User: How can a small binder grip an exposed strand edge, whose backbone needs hydrogen bonds, while also covering the greasy side chains beside it? My target is an SCP-2 sterol transfer family protein from Alphaproteobacteria.

Target: MKELRCILFTDLEVLAAILDRRRKLNEPLPDGQVTGLRLEMSQGTRCTLLIDGGKHSLTIPEAELQAALLAHCMTKKVPLPAEADKSVYLIRGRATLMMTMNFNKSARLVSMVEERADSLPH

Starting minibinder: GWVRIRARRLPGWHLEFTITFLEQPSEAGAGERVVRPDPDDPDAVTIEMPWAAPDASPWEIREAVLDPVREALNQ

The two are predicted to dock like this:
């Protein structure tokens, strides 16, 4: 039976998820205050944290971002089926965890990227 | 075909919804979209509505149900 589950995160929740996971792994962020968060989709979904007004930045790769969001879901007691394909997308400016079961093929990531490309300024 | 959507707002301000696909609605003669409290989760609603796009991608499905989900949770 096909199942699709979507979880839309706010930027503050994305940051909290990253910080919580890094704290648990004893891998804290560099010293300083996070003053910004930027989400991008270019070869995968990645997150850039701006520290101290942009004096430093840290790029969170897709694998770390996905792991952080999955761990956040576990803390919030959101079911995470082990058999589901899980991916993180940037949809309408929001990090979105999509989980699919029993779909014939992988998610159509190309369609999301094409939609962003179609938004290029003229 | 039909879709069943379970939707709820999680603590904070993010949104969760789960979509499954059915051949028939849960109640005969339901007609169009039906929204009711979820029987297993008092903080959730269940939406069942007709679905005519059997080959839609996960992204297309998500986009199509987002407004019905927001409407159901704001009622």
């Amino acid at each position: 039976m096909k199942e699709l589950r979507c979880i839309l995160f706010t930027d503050l929740e994305v940051l909290a998820a990253i910080l919580d996971r890094r704290r648990k792994l004893n891998e804290p962020l560099p010293d300083g205050q996070v003053t910004g968060l930027r989400l991008e989709m270019s070869q995968g979904t990645r997150c850039t944290l701006l520290i101290d007004g942009g004096k430093h930045s840290l790029t969170i790769p897709e694998a770390e971002l996905q792991a952080a969001l999955l761990a956040h879901c576990m803390t919030k007691k959101v079911p995470l089926p082990a058999e589901a394909d899980k991916s993180v997308y940037l949809i309408r400016g929001r990090a979105t965890l999509m989980m699919t079961m029993n779909f014939n093929k992988s998610a159509r990531l190309v369609s999301m990227v094409e939609e962003r490309a179609d938004s290029l300024p003229h | 075909g039909w879709v069943r959507i379970r939707a709820r707002r999680l603590p904070g301000w993010h949104l969760e919804f789960t979509i499954t696909f059915l051949e028939q609605p849960s109640e005969a003669g339901a007609g169009e979209r039906v929204v009711r409290p979820d029987p297993d989760d008092p903080d959730a609603v269940t939406i069942e509505m007709p679905w005519a796009a059997p080959d839609a991608s996960p992204w297309e499905i998500r986009e199509a149900v987002l407004d019905p989900v927001r409407e159901a949770l704001n009622q």

Advisor: The binder pairs its second strand with target Leu4, Cys6 and Leu8, and lays its helix over target Leu4, Ile91 and Phe103, near Arg92. All structures and binding effects here are computed, not measured. Each mutant is built on, and compared with, the best design so far, the incumbent.

User: So if I change binder tryptophan 13 to glycine, does binding go down?

Advisor: No, it is predicted to hold steady. Either residue only grazes target Glu13 from the second strand, so there seems little to lose.

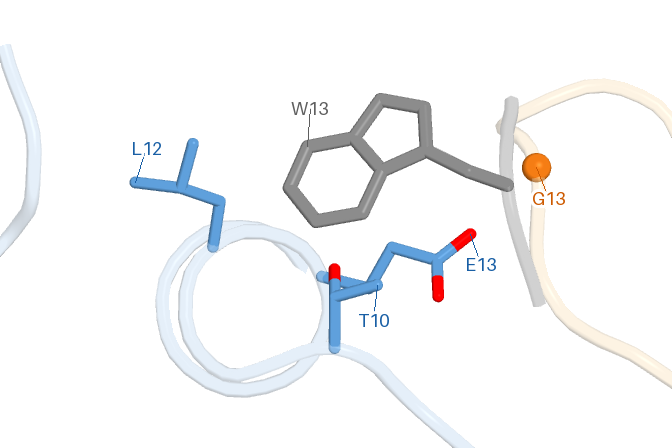
Tryptophan 13 to glycine, old side chain gray and replacement orange, with target Thr10, Leu12 and Glu13 in blue. Throughout, dashed lines are the polar contacts of just the one model drawn; the text counts only contacts that most of the models share.

User: Give me a call on leucine 15 to isoleucine plus tryptophan 59 to arginine: keep, cut, or indifferent?

Advisor: Cut; predicted binding worsens. Binder Leu15 pairs with target Leu8, and the helix's Trp59 rests on target Ile91 and Met112. The mutant cannot be placed reliably. A charge may suit that greasy patch poorly, but this pair alone cannot assign blame.

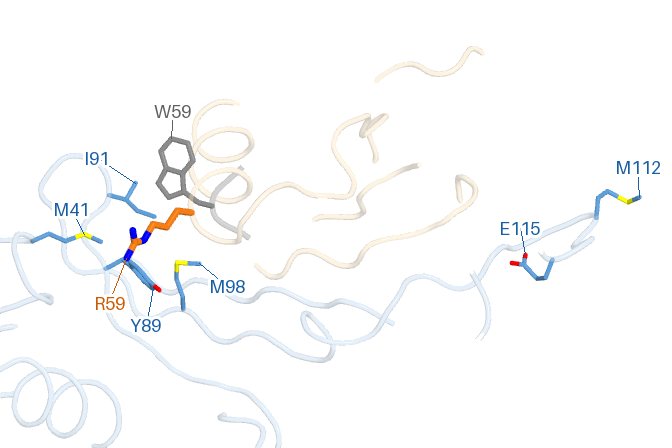
Tryptophan 59 to arginine, with target Tyr89, Ile91 and Met112.

User: Would leucine 15 to isoleucine alone be a gain or a loss?

Advisor: Neither one, as modelled. The backbone bond to target Leu8 survives, though binder Phe17 and Thr20 lose some packing. That points to Arg59 as the previous mutant's likelier problem.

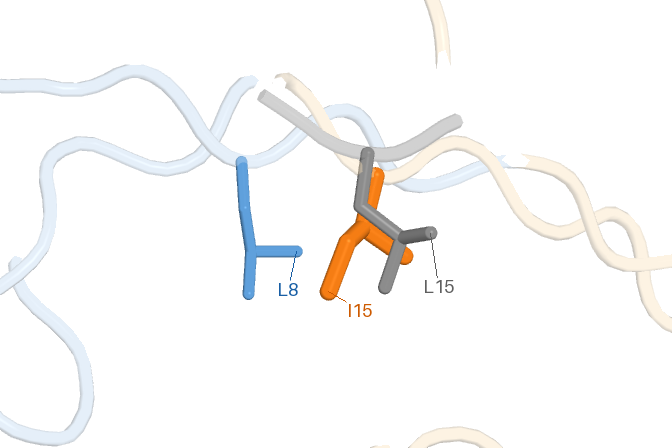
Leucine 15 to isoleucine, beside target Leu8.

User: Label glutamate 63 to tyrosine as gain, loss, or neutral.

Advisor: A predicted loss. Glu63 on the binder helix forms a salt bridge with target Arg92, which uncharged tyrosine cannot do. That is a plausible cause, though the mutant's placement is uncertain.

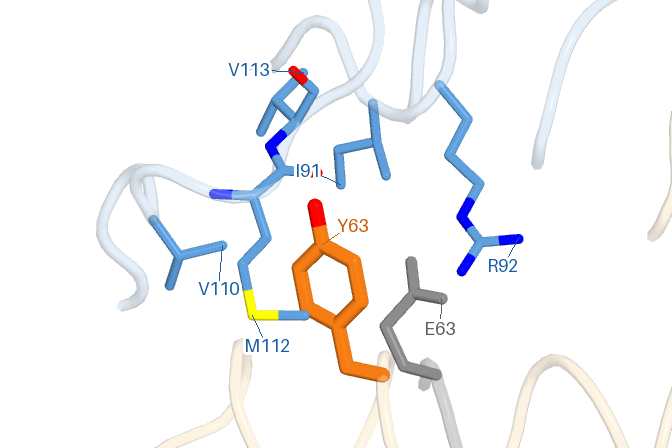
Glutamate 63 to tyrosine, with target Ile91 and Arg92.

User: I'm curious whether phenylalanine 21 to valine leaves the target bound more firmly.

Advisor: No, less firmly, by prediction. The binder strand's Phe21 lies against target Lys2 and Phe103. Valine may be too short to reach them, but no dependable bound structure emerges to check.

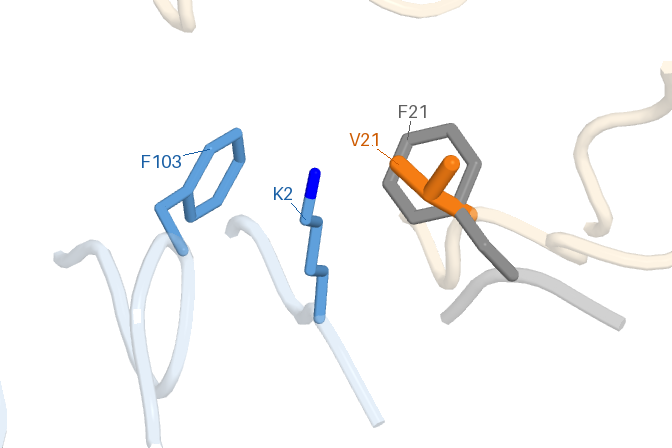
Phenylalanine 21 to valine, with target Lys2 and Phe103.

User: After leucine 15 to tyrosine and phenylalanine 21 to tyrosine, does the binder bind more or less avidly?

Advisor: Far less avidly, the predictions suggest. The original residues meet target Leu8, Lys2 and Phe103 at opposite ends of the strand pairing. With no trustworthy mutant arrangement, added bulk at 15 and a new hydroxyl at 21 both remain suspects.

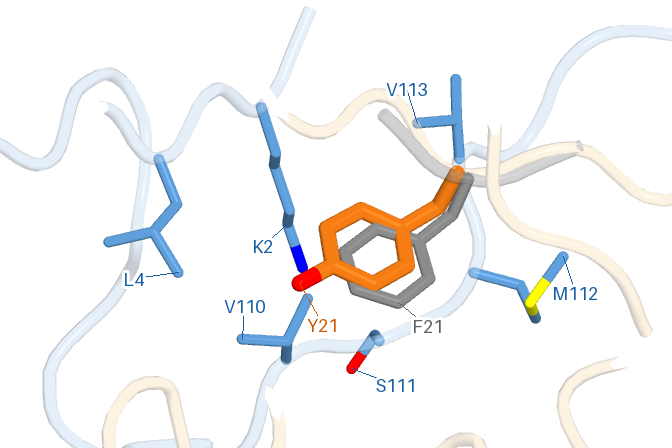
Phenylalanine 21 to tyrosine, with the old binder overlaid on the new pose, near target Lys2, Leu4 and Met112.

User: If I introduce histidine 14 to alanine and phenylalanine 17 to leucine, does binding go down?

Advisor: No, predicted binding goes up, and this becomes the incumbent. On the binder strand, His14 only brushes the target, whereas Ala14 makes a backbone hydrogen bond to target Glu13. Binder Leu17 preserves the pairing with target Cys6 and packing on Cys6 and Leu8, while binder Thr18 loses its bond to target Arg5. Smaller side chains may seat the strand better, but neither replacement earns separate credit.

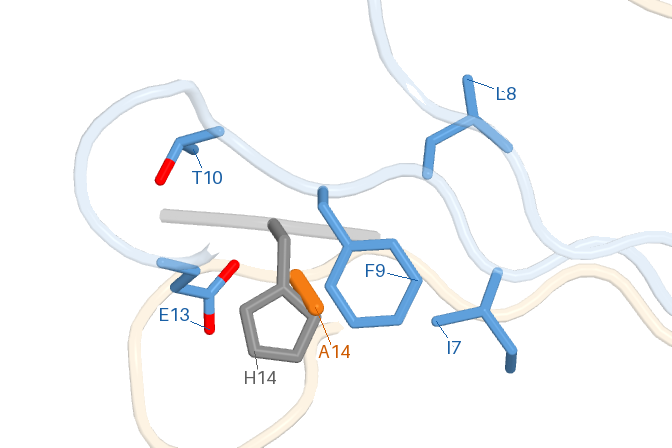
Histidine 14 to alanine, with target Phe9, Thr10 and Glu13.

User: Your call on isoleucine 61 to tryptophan: keep, cut, or indifferent?

Advisor: Cut; computed binding worsens sharply. The helix's Ile61 sits against target Leu4 and Phe103. Tryptophan trades Phe103 for target Cys6 and Met98, while binder Leu17 loses its packing on Cys6 and binder Pro54 its bond to target Lys2. The large ring probably crowds the core.

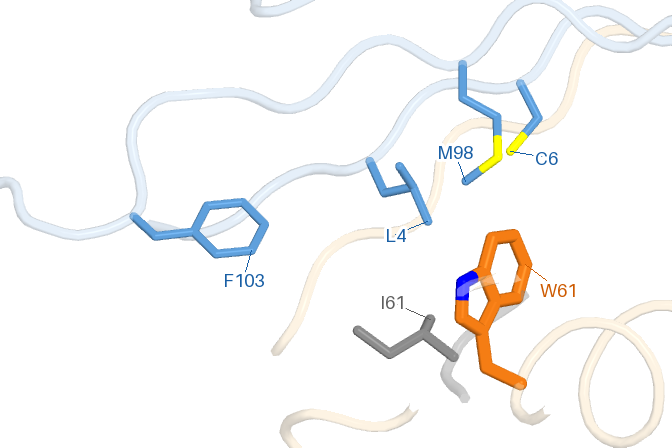
Isoleucine 61 to tryptophan, with target Leu4, Cys6, Met98 and Phe103.

User: Would tryptophan 13 to aspartate be a gain or a loss?

Advisor: Neither is predicted. The incumbent's Trp13 touches target Glu13 and makes a backbone bond to it; aspartate only skims target Thr10, Glu13 and Arg94. Binder Pro58 gains contact with target Leu4, perhaps compensating.

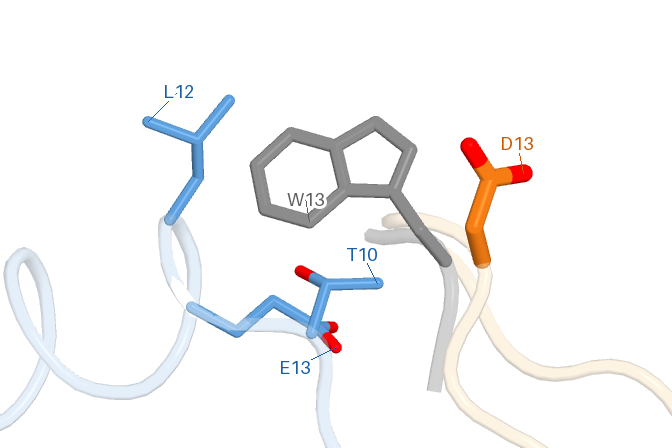
Tryptophan 13 to aspartate, with target Thr10, Leu12 and Glu13.

User: Label tryptophan 59 to leucine: gain, loss, or neutral?

Advisor: Neutral, as computed. Binder Trp59 now leans on target Tyr89, and leucine reaches both that residue and target Met98. A smaller hydrophobic side chain apparently suffices.

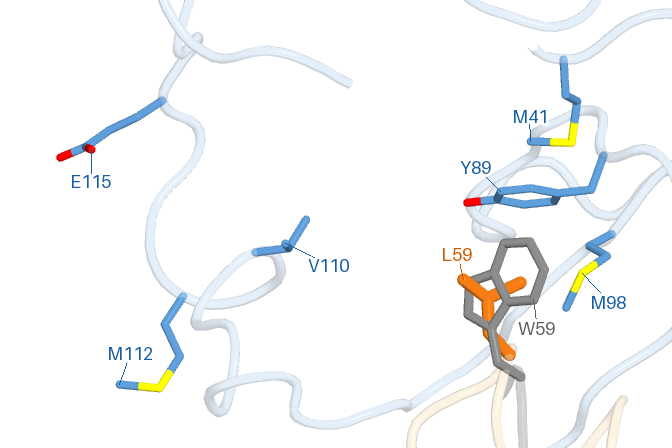
Tryptophan 59 to leucine, with target Tyr89 and Met98.

User: I wonder whether glycine 12 to tyrosine with leucine 66 to tryptophan holds the target more firmly.

Advisor: No, about as firmly in the model. In a binder loop, Tyr12 reaches target Lys76, where glycine only grazes Glu13. The helix's Trp66 keeps leucine's contact with target Arg92 and adds Leu8. Binder Leu17 stops packing against target Cys6, possibly offsetting these additions.

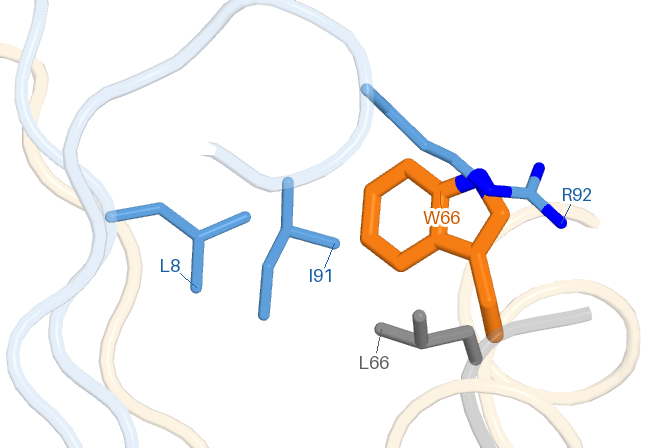
Leucine 66 to tryptophan, with target Leu8, Ile91 and Arg92.

User: After tryptophan 13 to tyrosine, is binding more or less avid?

Advisor: Apparently neither; predicted binding looks unchanged. Tyrosine gives up the packing and backbone bond with target Glu13, suggesting those contacts contribute little.

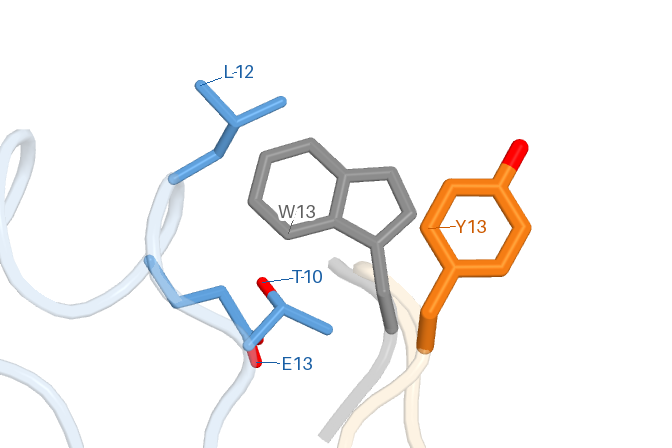
Tryptophan 13 to tyrosine, with target Thr10, Leu12 and Glu13.

User: So if I change arginine 62 to valine, does binding drop?

Advisor: No, it is predicted to rise, giving a new incumbent. The helix's Arg62 lies on target Cys6, Ile91 and Met98, a nonpolar setting for a charged residue. Valine keeps those partners and adds target Leu4. Binder Pro58 gains target Met98, and binder Glu63 gains target Ile91 and a backbone bond to Arg92. A compact, uncharged side chain probably lets the helix settle more snugly.

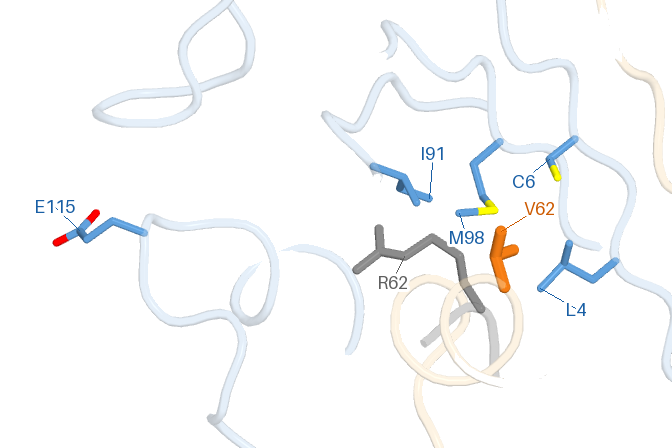
Arginine 62 to valine, with target Leu4, Cys6, Ile91 and Met98.

User: Keep, cut, or indifferent on tryptophan 13 to aspartate plus proline 58 to methionine?

Advisor: Indifferent; modelled binding is flat. In this incumbent, Trp13 pairs with target Thr10 and contacts Phe9, Glu13, His72, Lys76 and Val78. Aspartate instead makes a backbone bond to target Arg94. On the helix, methionine trades target Phe103 for Tyr89. The effects may be small or may cancel.

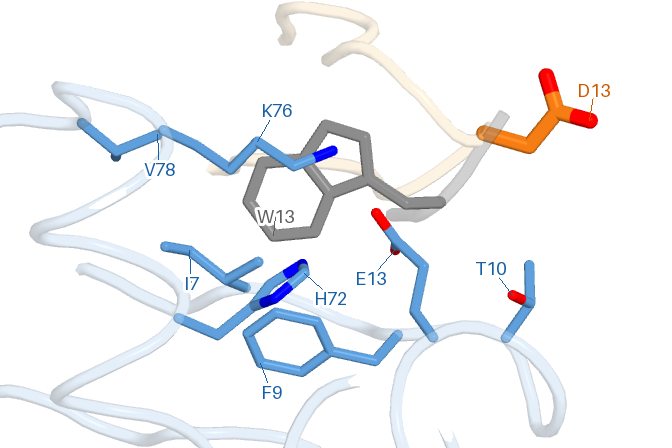
Tryptophan 13 to aspartate, with target Phe9, Glu13, His72 and Val78.

User: Is isoleucine 61 to valine a gain or a loss?

Advisor: Neither one, by prediction. Valine keeps target Leu4 but loses Phe103, which binder Phe21 picks up. Trimming here seems better tolerated than enlarging.

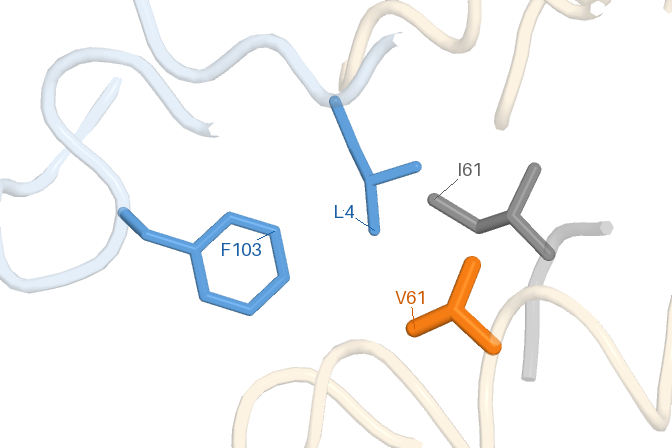
Isoleucine 61 to valine, with target Leu4 and Phe103.

User: How would you label glutamate 63 to aspartate?

Advisor: Neutral for predicted binding. The shorter acid loses target Ile91 but retains the salt bridge and backbone bond with target Arg92. Alongside the tyrosine result, this suggests charge matters more than length.

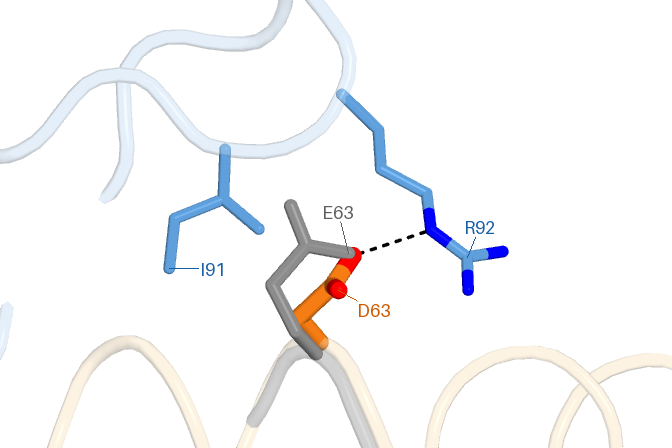
Glutamate 63 to aspartate, with target Ile91 and Arg92.

User: I'm curious whether proline 58 to leucine with glutamate 60 to methionine grips more firmly than the incumbent.

Advisor: No, less firmly, as modelled. Leucine keeps proline's contacts with target Leu4, Thr100 and Phe103 but loses Met98, and binder Ile61 leaves target Leu4 and Phe103. Neither residue at helix position 60 steadily touches the target. The helix may be shifting, though neither replacement is tested alone.

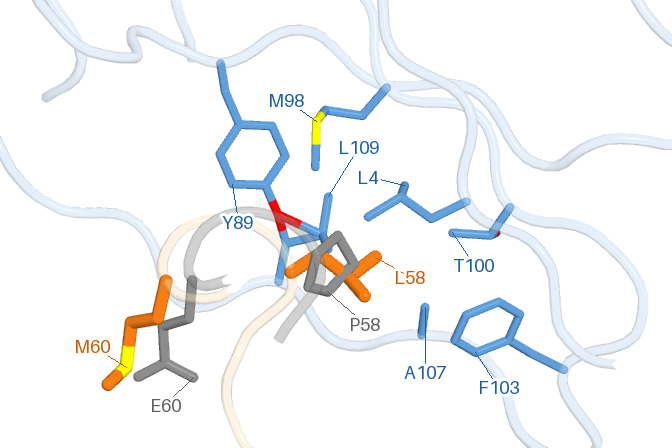
Proline 58 to leucine and glutamate 60 to methionine, with target Leu4, Met98, Thr100 and Phe103.

User: After tryptophan 13 to glycine on this incumbent, is binding more or less avid?

Advisor: More avid, the predictions suggest, so it is carried forward. Glycine surrenders tryptophan's broad packing and its pairing with target Thr10 for a backbone bond to target Arg94. Binder Ala14 gains target Phe9 and a backbone bond to Glu13, while binder Leu17 loses target Leu8. Aspartate also bonds to Arg94, in a double mutant with no benefit, so that bond may not be the explanation. Glycine's flexibility might help, but its earlier neutral result implies a dependence on the intervening replacements.

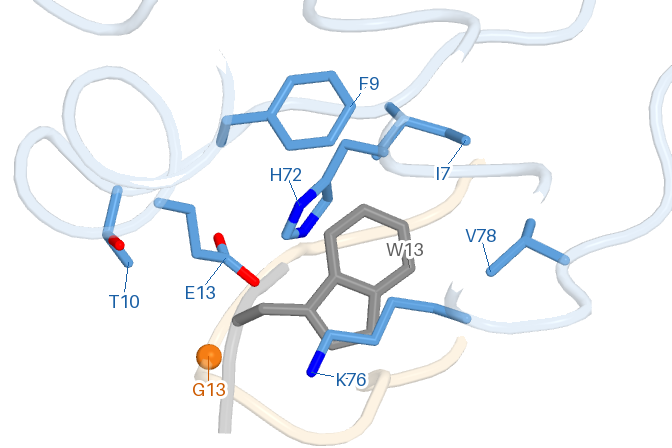
Tryptophan 13 to glycine, with target Phe9, Thr10, Glu13 and Val78.

User: Which design comes out best?

Advisor: The one combining tryptophan 13 to glycine, histidine 14 to alanine, phenylalanine 17 to leucine and arginine 62 to valine. Its predicted binding ranks far above the start's, with a confidently modelled interface.

Best design: GWVRIRARRLPGGALELTITFLEQPSEAGAGERVVRPDPDDPDAVTIEMPWAAPDASPWEIVEAVLDPVREALNQ

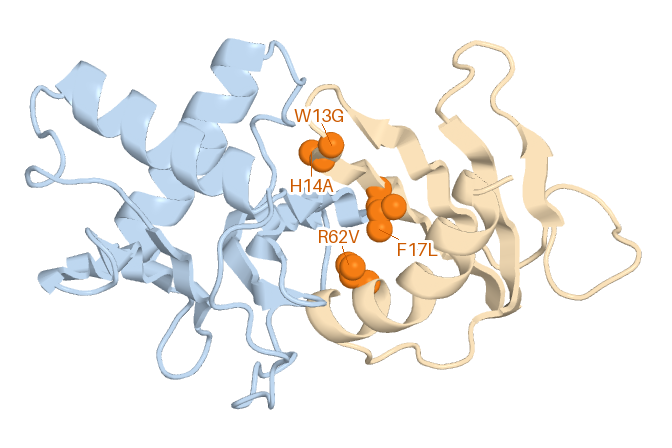
The final complex, target pale blue and binder pale orange, with side chains that differ from the start as orange spheres.

User: What does this target want from a binder?

Advisor: The predictions favor a strand whose positions 15, 17 and 19 pair with target Leu8, Cys6 and Leu4 and carry hydrophobic side chains. They favor keeping binder Phe21 and, in the final combination, small residues at 13 and 14.

On the binder helix, they favor compact nonpolar residues over target Leu4 and its neighbors: proline at 58, isoleucine or valine at 61, and valine at 62. Position 59 accepts tryptophan or leucine, and 63 prefers an acid facing target Arg92.

They argue against arginine at binder 59 or 62, tryptophan at 61, tyrosine at 63 and valine at 21. Tyrosines at 15 and 21, and leucine at 58 with methionine at 60, are disfavored as pairs.